# Designing a minibinder for a DUF6036 family nucleotidyltransferase

The target is a DUF6036 family nucleotidyltransferase from Aurantimicrobium minutum.

Target sequence: MARPATLDYAALIELFTAIGESLETKHATATVYVFGGAAMLMHGLRQGMTEDIDVYSLRSDSLRETVTELTAEYDLAPEWVSSTGSGFVPGPGTDELIQEKVFGGLTVQIASPRNLLAHKLTALRPKDLDDLHVLMKINEISHSSQALAIVTELYDVETGVPHIELGDIERWVAGWLARHS

Starting binder sequence: EKIEEVKVYRGGNSLNVIIQVGDEKLKFEIEKSDTEEKLVEFYEIRLDELFKDKEFQEEILEIILKAWKAFQ

Computed backbone of the complex, before any changes:
């Protein structure tokens, strides 16, 4: 039975640093695209904690080996770094405003607030409400058509983001704007 | 405004409450880790856009919260 990790900003920096150092000792480099709560923390858009580090891909052998070693060393939950959510995000190739931070052999690409908003709007869950408040403001959303444009530009609407209707996003954003403008 | 049917089913770590109102089928996803305050605030936003009758909105919210409390 895995124990979930709880990670604040300082823990994220410590763990990225440890990954980067491990990669250097292996004479390797890796790049990860970070989204979700960890990306919110890295931008300073969330105070507090996240349960894991959501990444787009963990296909690098040296990165997977490093993550396995650090899981044991830091007594972390087995999925403290996870790519299982990657099918629901637009991915780094869509992210024109990506930020990067380098930790030794590790390059951390941080999903932009624009891409984070698109992901959270397509998920549209009560638990994301605080993040949605911040992301609506930083993306300067003043009309529901702006939010819909972000989603449709970043997702293939014909194959769809699973189980989301654009009308549901439009109505939620309109309601949010009515309450916060 | 009239609630025609309420169905509740579990999807992994969440509970899905489906409420039929006339021709509309409304889906509300809830998790054990949610709080009452966030469920109300989040779903009030959507209900205010769909319905003018505040008492009806409160009826729907009570169904959602009752399901969430039973899920605990």
């Amino acid at each position: 039975m895995a124990r979930p990790a709880t990670l604040d900003y300082a823990a994220l920096i410590e763990l990225f640093t440890a990954i980067g150092e491990s990669l250097e000792t292996k004479h390797a480099t890796a790049t990860v695209y970070v989204f979700g709560g960890a990306a919110m923390l890295m931008h300073g858009l969330r105070q507090g904690m996240t349960e894991d580090i959501d990444v787009y891909s963990l296909r690098s052998d040296s990165l997977r080996e490093t993550v396995t070693e650090l899981t044991a060393e830091y007594d972390l939950a087995p999925e403290w770094v996870s790519s299982t959510g990657s099918g629901f995000v637009p991915g780094p190739g869509t992210d024109e405003l990506i930020q990067e931070k380098v930790f030794g052999g590790l390059t951390v690409q941080i999903a932009s607030p624009r891409n984070l908003l698109a992901h959270k709007l397509t998920a549209l869950r009560p638990k994301d409400l605080d993040d949605l408040h911040v992301l609506m403001k930083i993306n300067e959303i003043s009309h529901s058509s702006q939010a819909l444009a972000i989603v449709t530009e970043l997702y293939d609407v014909e194959t769809g983001v699973p189980h989301i209707e654009l009308g549901d996003i439009e109505r939620w954003v309109a309601g949010w704007l009515a309450r916060h403008s | 405004e009239k609630i025609e049917e309420v169905k509740v089913y579990r999807g992994g770590n969440s509970l899905n409450v489906i409420i039929q109102v006339g021709d509309e089928k409304l889906k509300f996803e809830i998790e054990k880790s949610d709080t009452e305050e966030k469920l109300v605030e989040f779903y009030e936003i959507r209900l205010d856009e769909l319905f003018k009758d505040k008492e009806f909105q409160e009826e729907i919210l009570e169904i959602i919260l009752k399901a969430w409390k039973a899920f605990q």

All structures and binding outcomes here are computed predictions, not laboratory measurements.

## Trial 1

Problem: The binder's helical Phe42 rests against target Leu124, Arg125, Pro126, Leu129 and Trp172, with a backbone hydrogen bond to Trp172. Would Phe42→Trp be a predicted gain or loss for binding?

Solution: A large loss. No reliable complex is modelled, perhaps because the bulkier indole overfills this mostly hydrophobic pocket.

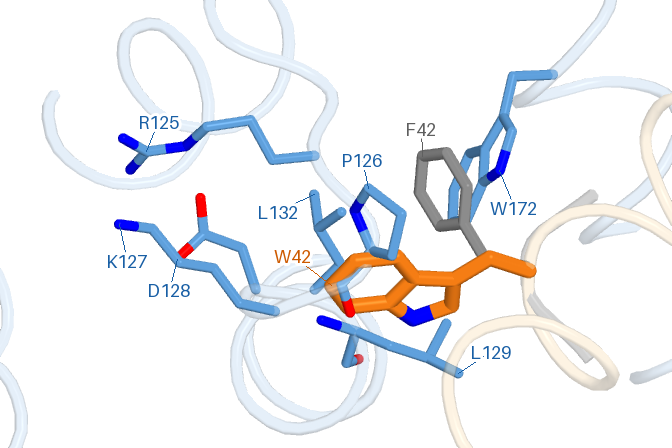
Phe42→Trp overlaid on the earlier pose near target Pro126, Leu129 and Trp172, with the old side chain gray, the new orange and target residues blue. These views use one predicted model apiece and draw its polar contacts as dashes; the description keeps to bonds found in a majority of the models.

## Trial 2

Problem: Categorise Phe42→Asn, in the same pocket: affinity-enhancing, affinity-reducing or affinity-neutral?

Solution: Strongly affinity-reducing, by prediction. The binder's placement becomes uncertain; a small polar amide probably suits these nonpolar surroundings poorly.

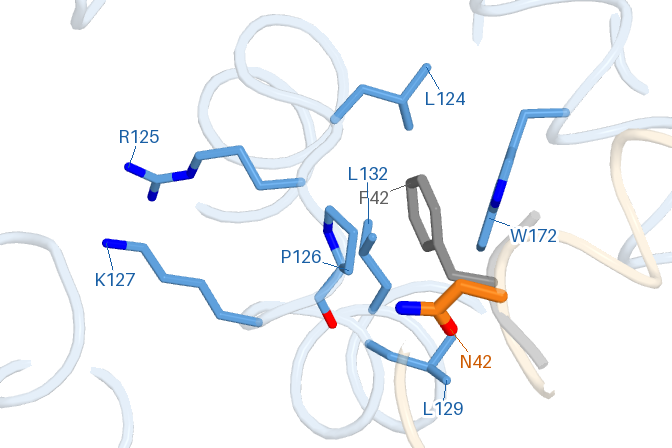
Phe42→Asn overlaid on the earlier pose near target Leu124, Leu129 and Trp172.

## Trial 3

Problem: For Phe42→Ala, again beside target Leu129 and Trp172, which way does predicted binding move?

Solution: Sharply downward, with no dependable docking. Alanine suits helices, but its methyl group likely leaves the pocket empty.

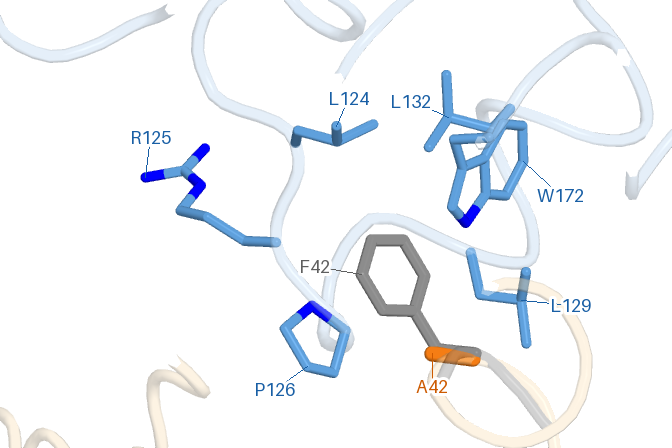
Phe42→Ala overlaid on the earlier pose near target Pro126, Leu129 and Trp172.

## Trial 4

Problem: Arg46, in the binder's helix, only grazes target Asp168. Is Arg46→Ile predicted to harm or help the complex?

Solution: It is very harmful, leaving no trustworthy arrangement. That faint contact cannot explain this, though β-branched isoleucine may fit the helix poorly.

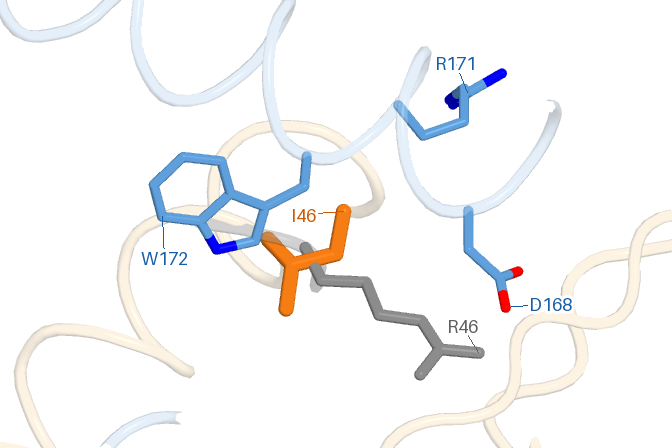
Arg46→Ile near target Asp168, Arg171 and Trp172.

## Trial 5

Problem: The binder's loop residue Asp34 brushes target Pro126 and Lys127. Would Asp34→Asn be a gain or a loss?

Solution: A large predicted loss, with the binding mode unresolved. Removing a negative charge near Lys127 might matter, but the contacts give little explanation.

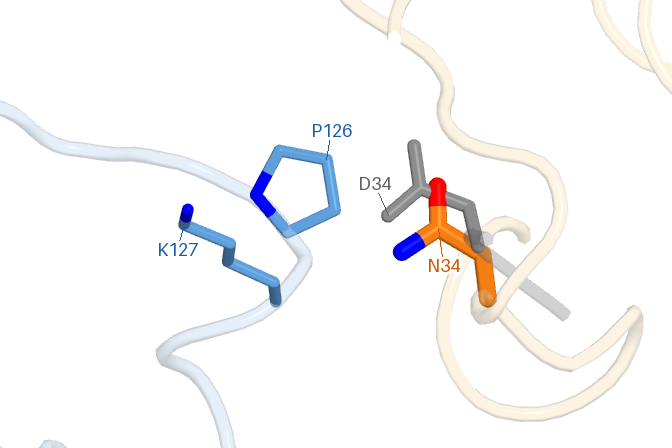
Asp34→Asn near target Pro126 and Lys127.

## Trial 6

Problem: Glu29, on the binder's third strand, makes only glancing contact with target Pro126. Does Glu29→His enhance affinity, reduce it or leave it unchanged?

Solution: It greatly enhances predicted affinity and is carried forward. His29 lies against target Arg125, plausibly because a flat ring suits arginine's side chain. Elsewhere, binder Glu24 gains a salt bridge to target Arg171, and binder Arg46 settles against target Asp168 and Arg171, suggesting a better-seated interface.

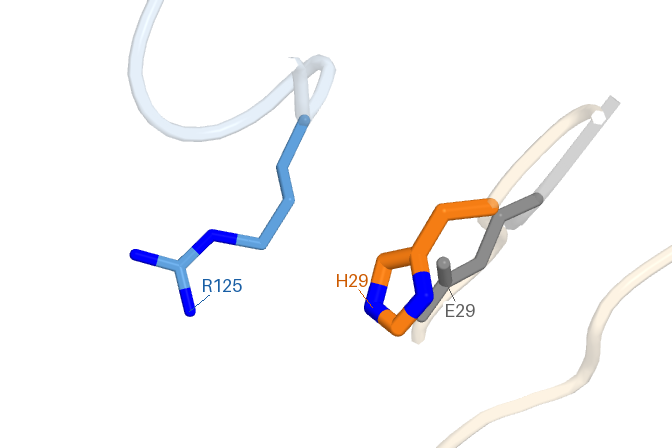
Glu29→His beside target Arg125.

## Trial 7

Problem: Leu26, on the same binder strand, has no lasting target contact. For Leu26→Phe, indicate the direction of any change in binding.

Solution: Downward: predicted binding falls below the best design so far. Phe26 finds no stable partner either, and binder Glu24 loses its salt bridge to target Arg171. The effect appears indirect.

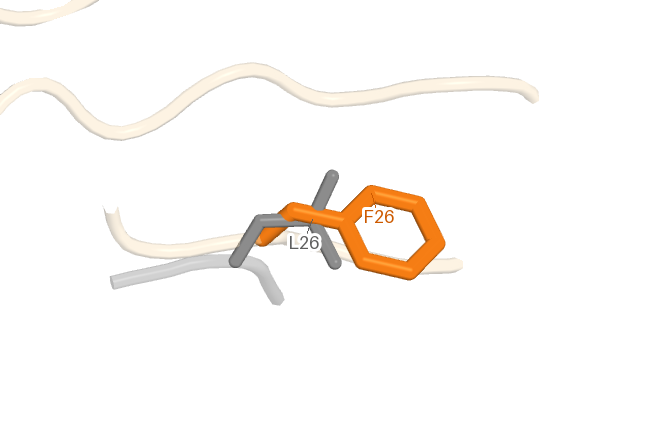
Leu26→Phe, with no target residue close enough to draw.

## Trial 8

Problem: In the binder's helix, Lys38 touches target Leu129 and pairs with Asp130. Phe42 fills its pocket, which now includes target Leu132, and Glu49 meets target Arg171, Ala174 and Gly175. Are Lys38→Arg, Phe42→Ala and Glu49→Tyr together harmful or helpful?

Solution: Very harmful, by prediction, and no credible complex emerges. Ala42 is the likely cause, given trial 3, so this says little about the other mutations.

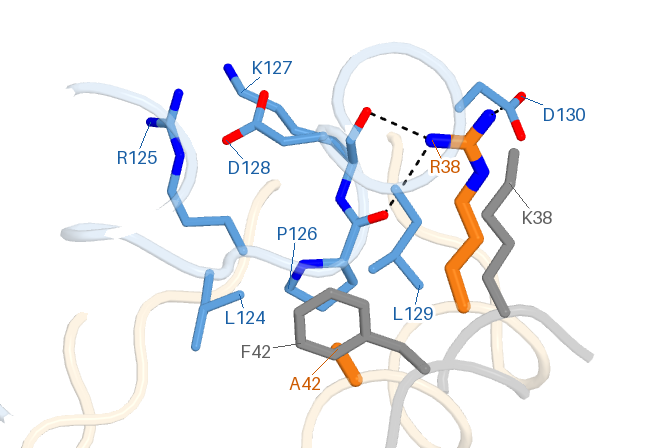
Phe42→Ala and Lys38→Arg near target Pro126, Leu129 and Asp130.

## Trial 9

Problem: Would Glu49→Tyr alone, against target Arg171, Ala174 and Gly175, be a gain or a loss?

Solution: Neither one, as modelled, so Glu49 stays. Tyr49 covers the same residues, suggesting that charge is dispensable here. Binder Asp34 gains contact with target Pro126, while binder Arg46 stops nestling against target Asp168.

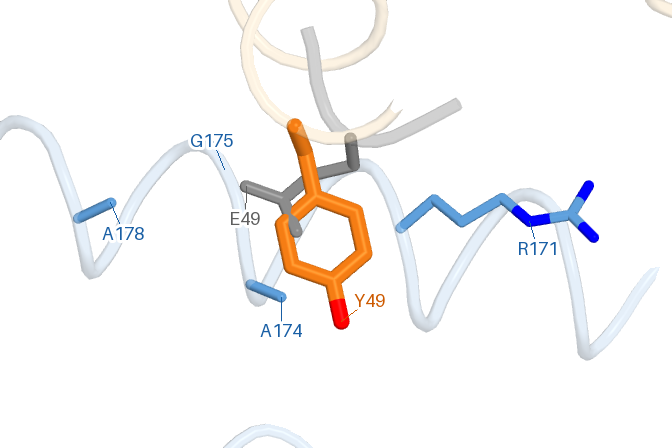
Glu49→Tyr near target Arg171, Ala174 and Gly175.

## Trial 10

Problem: The binder's helical Leu50 leans on target Arg171. Categorise the predicted effect of Leu50→Asp on affinity.

Solution: Affinity-reducing. Asp50 forms a salt bridge with Arg171, but binder Glu24 loses its own. Binder Arg46 also loses its packing against target Asp168 and Arg171, while its positive charge sits close to Arg171's. The new ion pair apparently costs more than it supplies.

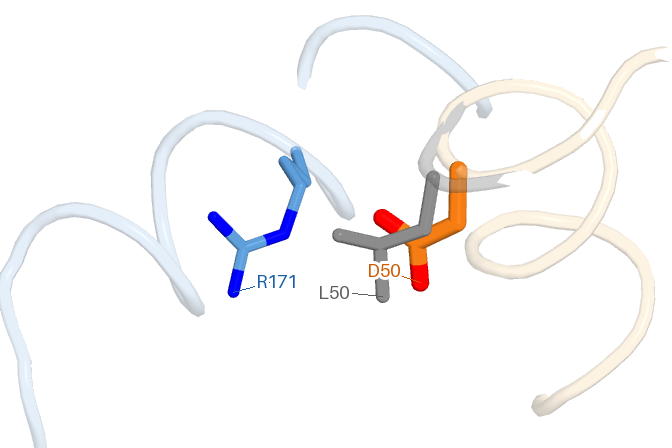
Leu50→Asp beside target Arg171.

## Trial 11

Problem: Binder Asp34 skims target Pro126 and Lys127, helical Asp48 pairs with target Arg179, and Leu50 touches target Arg171. Which way do Asp34→Lys, Asp48→Arg and Leu50→Glu together move binding?

Solution: Steeply downward in the prediction, with no reliable placement. Lys34 and Arg48 would bring positive charges toward target Lys127 and Arg179, so repulsion is plausible, but no mutation is isolated.

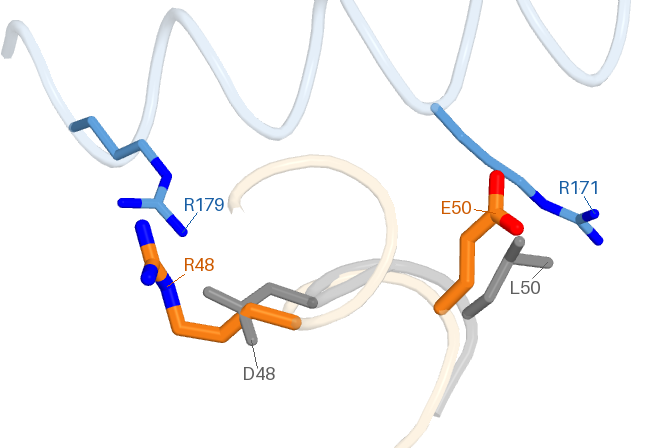
Leu50→Glu and Asp48→Arg overlaid on the earlier pose near target Arg171 and Arg179.

## Trial 12

Problem: Binder Phe42 sits among target Leu124, Arg125, Pro126, Leu129, Leu132 and Trp172. Is Phe42→Ile harmful or helpful?

Solution: Very harmful to the predicted complex, whose geometry becomes uncertain. Isoleucine is hydrophobic, but probably lacks the ring's reach and flat face.

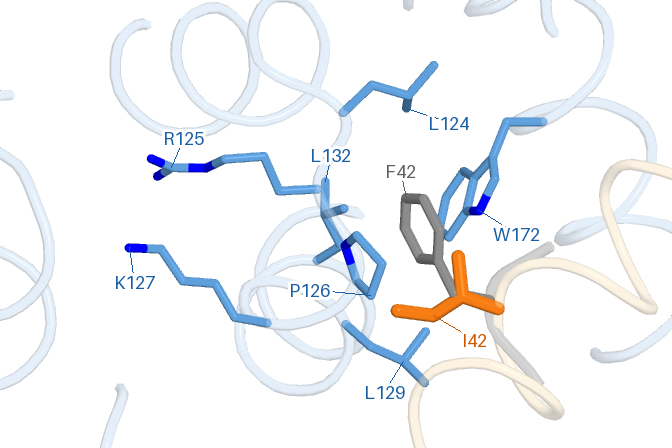
Phe42→Ile overlaid on the earlier pose near target Leu129, Leu132 and Trp172.

## Trial 13

Problem: Would Phe42→Leu, in that same pocket, be a gain or a loss?

Solution: A large predicted loss, without a convincing docked structure. Leucine is both nonpolar and helix-friendly, so the pocket seems to need phenylalanine's particular size and shape.

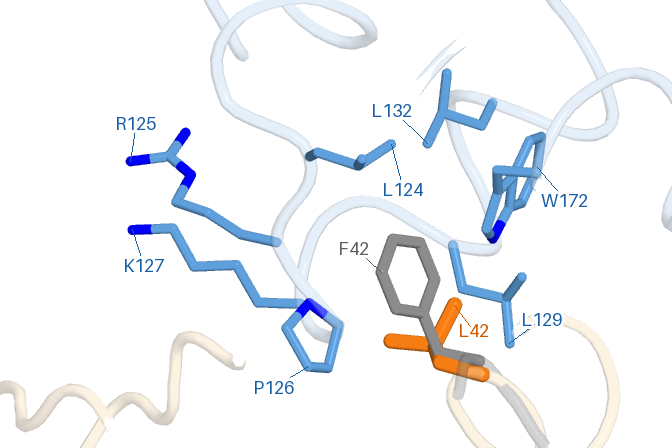
Phe42→Leu overlaid on the earlier pose near target Pro126, Leu129 and Trp172.

## Trial 14

Problem: On the binder's third strand, Lys27 grazes target Asp168, and Glu31 lies along target Lys127 in a salt bridge. Loop residue Asp34 brushes target Pro126 and Lys127. Categorise Lys27→Pro, Glu31→Asp and Asp34→Asn together.

Solution: Strongly affinity-reducing, as computed, leaving the binding mode undefined. Proline may disrupt the strand, the shorter Asp31 may miss Lys127, and Asn34 already fares badly alone in trial 5. Their shares cannot be separated.

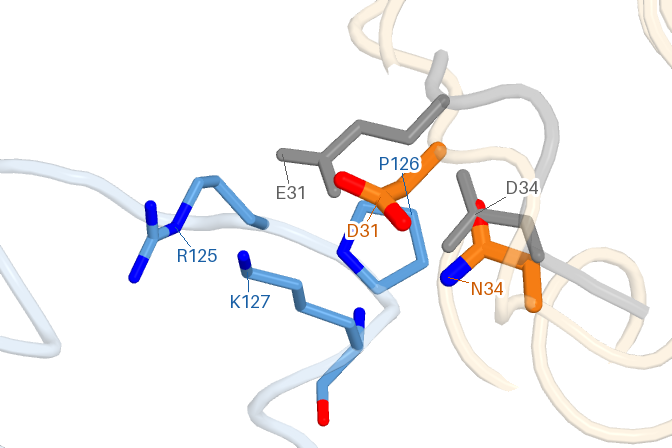
Glu31→Asp and Asp34→Asn near target Arg125, Pro126 and Lys127.

## Trial 15

Problem: Binder Lys38 touches target Leu129 and forms a salt bridge with Asp130. For Lys38→Arg alone, indicate the direction of any change.

Solution: Upward: predicted binding improves, and the mutation is kept. Arg38 retains both interactions and also reaches target Pro126. Its broader guanidinium group likely adds packing while preserving the charge.

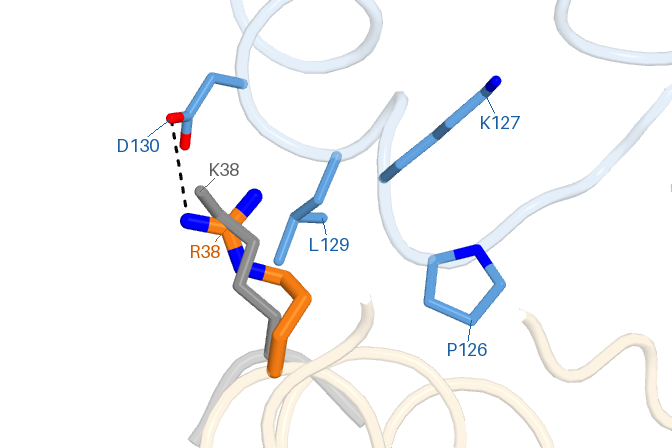
Lys38→Arg near target Pro126, Leu129 and Asp130.

## Trial 16

Problem: Binder Leu26 has no persistent target contact, Arg46 touches target Arg171 and pairs with Asp168, and Glu49 meets target Arg171, Ala174 and Gly175. Are Leu26→Phe, Arg46→Met and Glu49→Tyr together harmful or helpful?

Solution: Helpful, by prediction, and all three are kept. Phe26 now reaches target Arg171. Met46 gives up the salt bridge but lies against target Arg171 and Trp172, while Tyr49 covers Ala174 and Gly175. Flexible, uncharged methionine may make Arg171 easier to surround. However, Met46 is untested alone, and neither Phe26 nor Tyr49 helps singly in earlier trials, so the credit belongs to the combination.

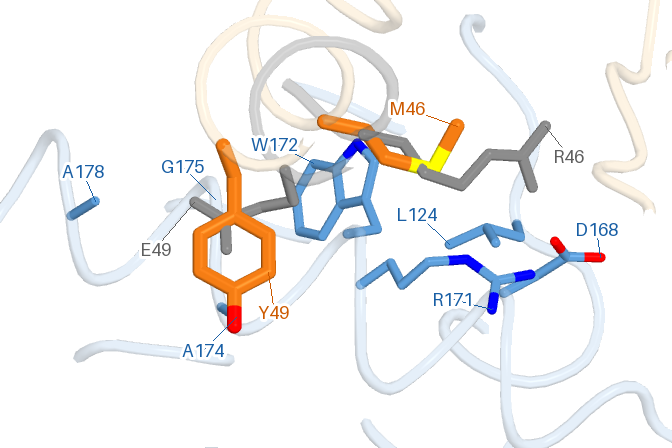
Glu49→Tyr and Arg46→Met near target Arg171, Trp172, Ala174 and Gly175.

## The final design

The best design overall carries Leu26→Phe, Glu29→His, Lys38→Arg, Arg46→Met and Glu49→Tyr. Its interface is confidently modelled, and its predicted binding is far better than the starting design's.

Final binder sequence: EKIEEVKVYRGGNSLNVIIQVGDEKFKFHIEKSDTEERLVEFYEIMLDYLFKDKEFQEEILEIILKAWKAFQ

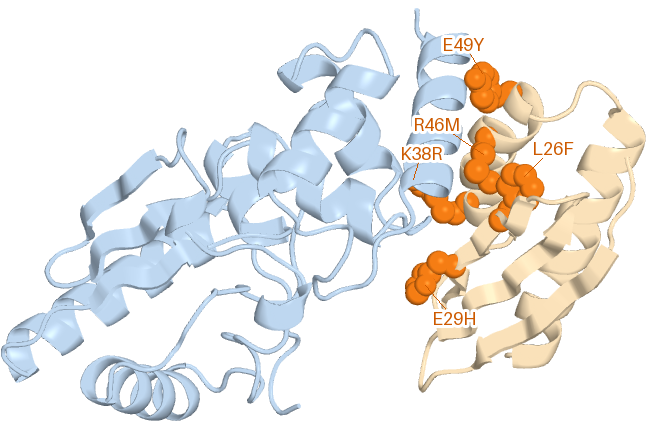
The final complex, with the target pale blue, the binder pale orange and the mutated side chains as orange spheres.

## What this target wants

The predictions favor binder Phe42 in the pocket around target Pro126, Leu129 and Trp172, with nonpolar Ile45 nearby against target Trp172, Gly175 and Trp176. They favor His29 against target Arg125, and Arg38 reaching target Pro126 and Asp130.

Around target Arg171, the preferred arrangement combines nonpolar binder Phe26, Met46 and Leu50 with a salt bridge from Glu24. Binder position 49 accepts glutamate or tyrosine. Acidic binder Glu31 and Asp48 complement target Lys127 and Arg179, although neither is tested alone.

The predictions disfavor every tested replacement of binder Phe42, along with Ile46, Asn34 and Asp50. They also caution against adding a salt bridge at the expense of neighbouring contacts.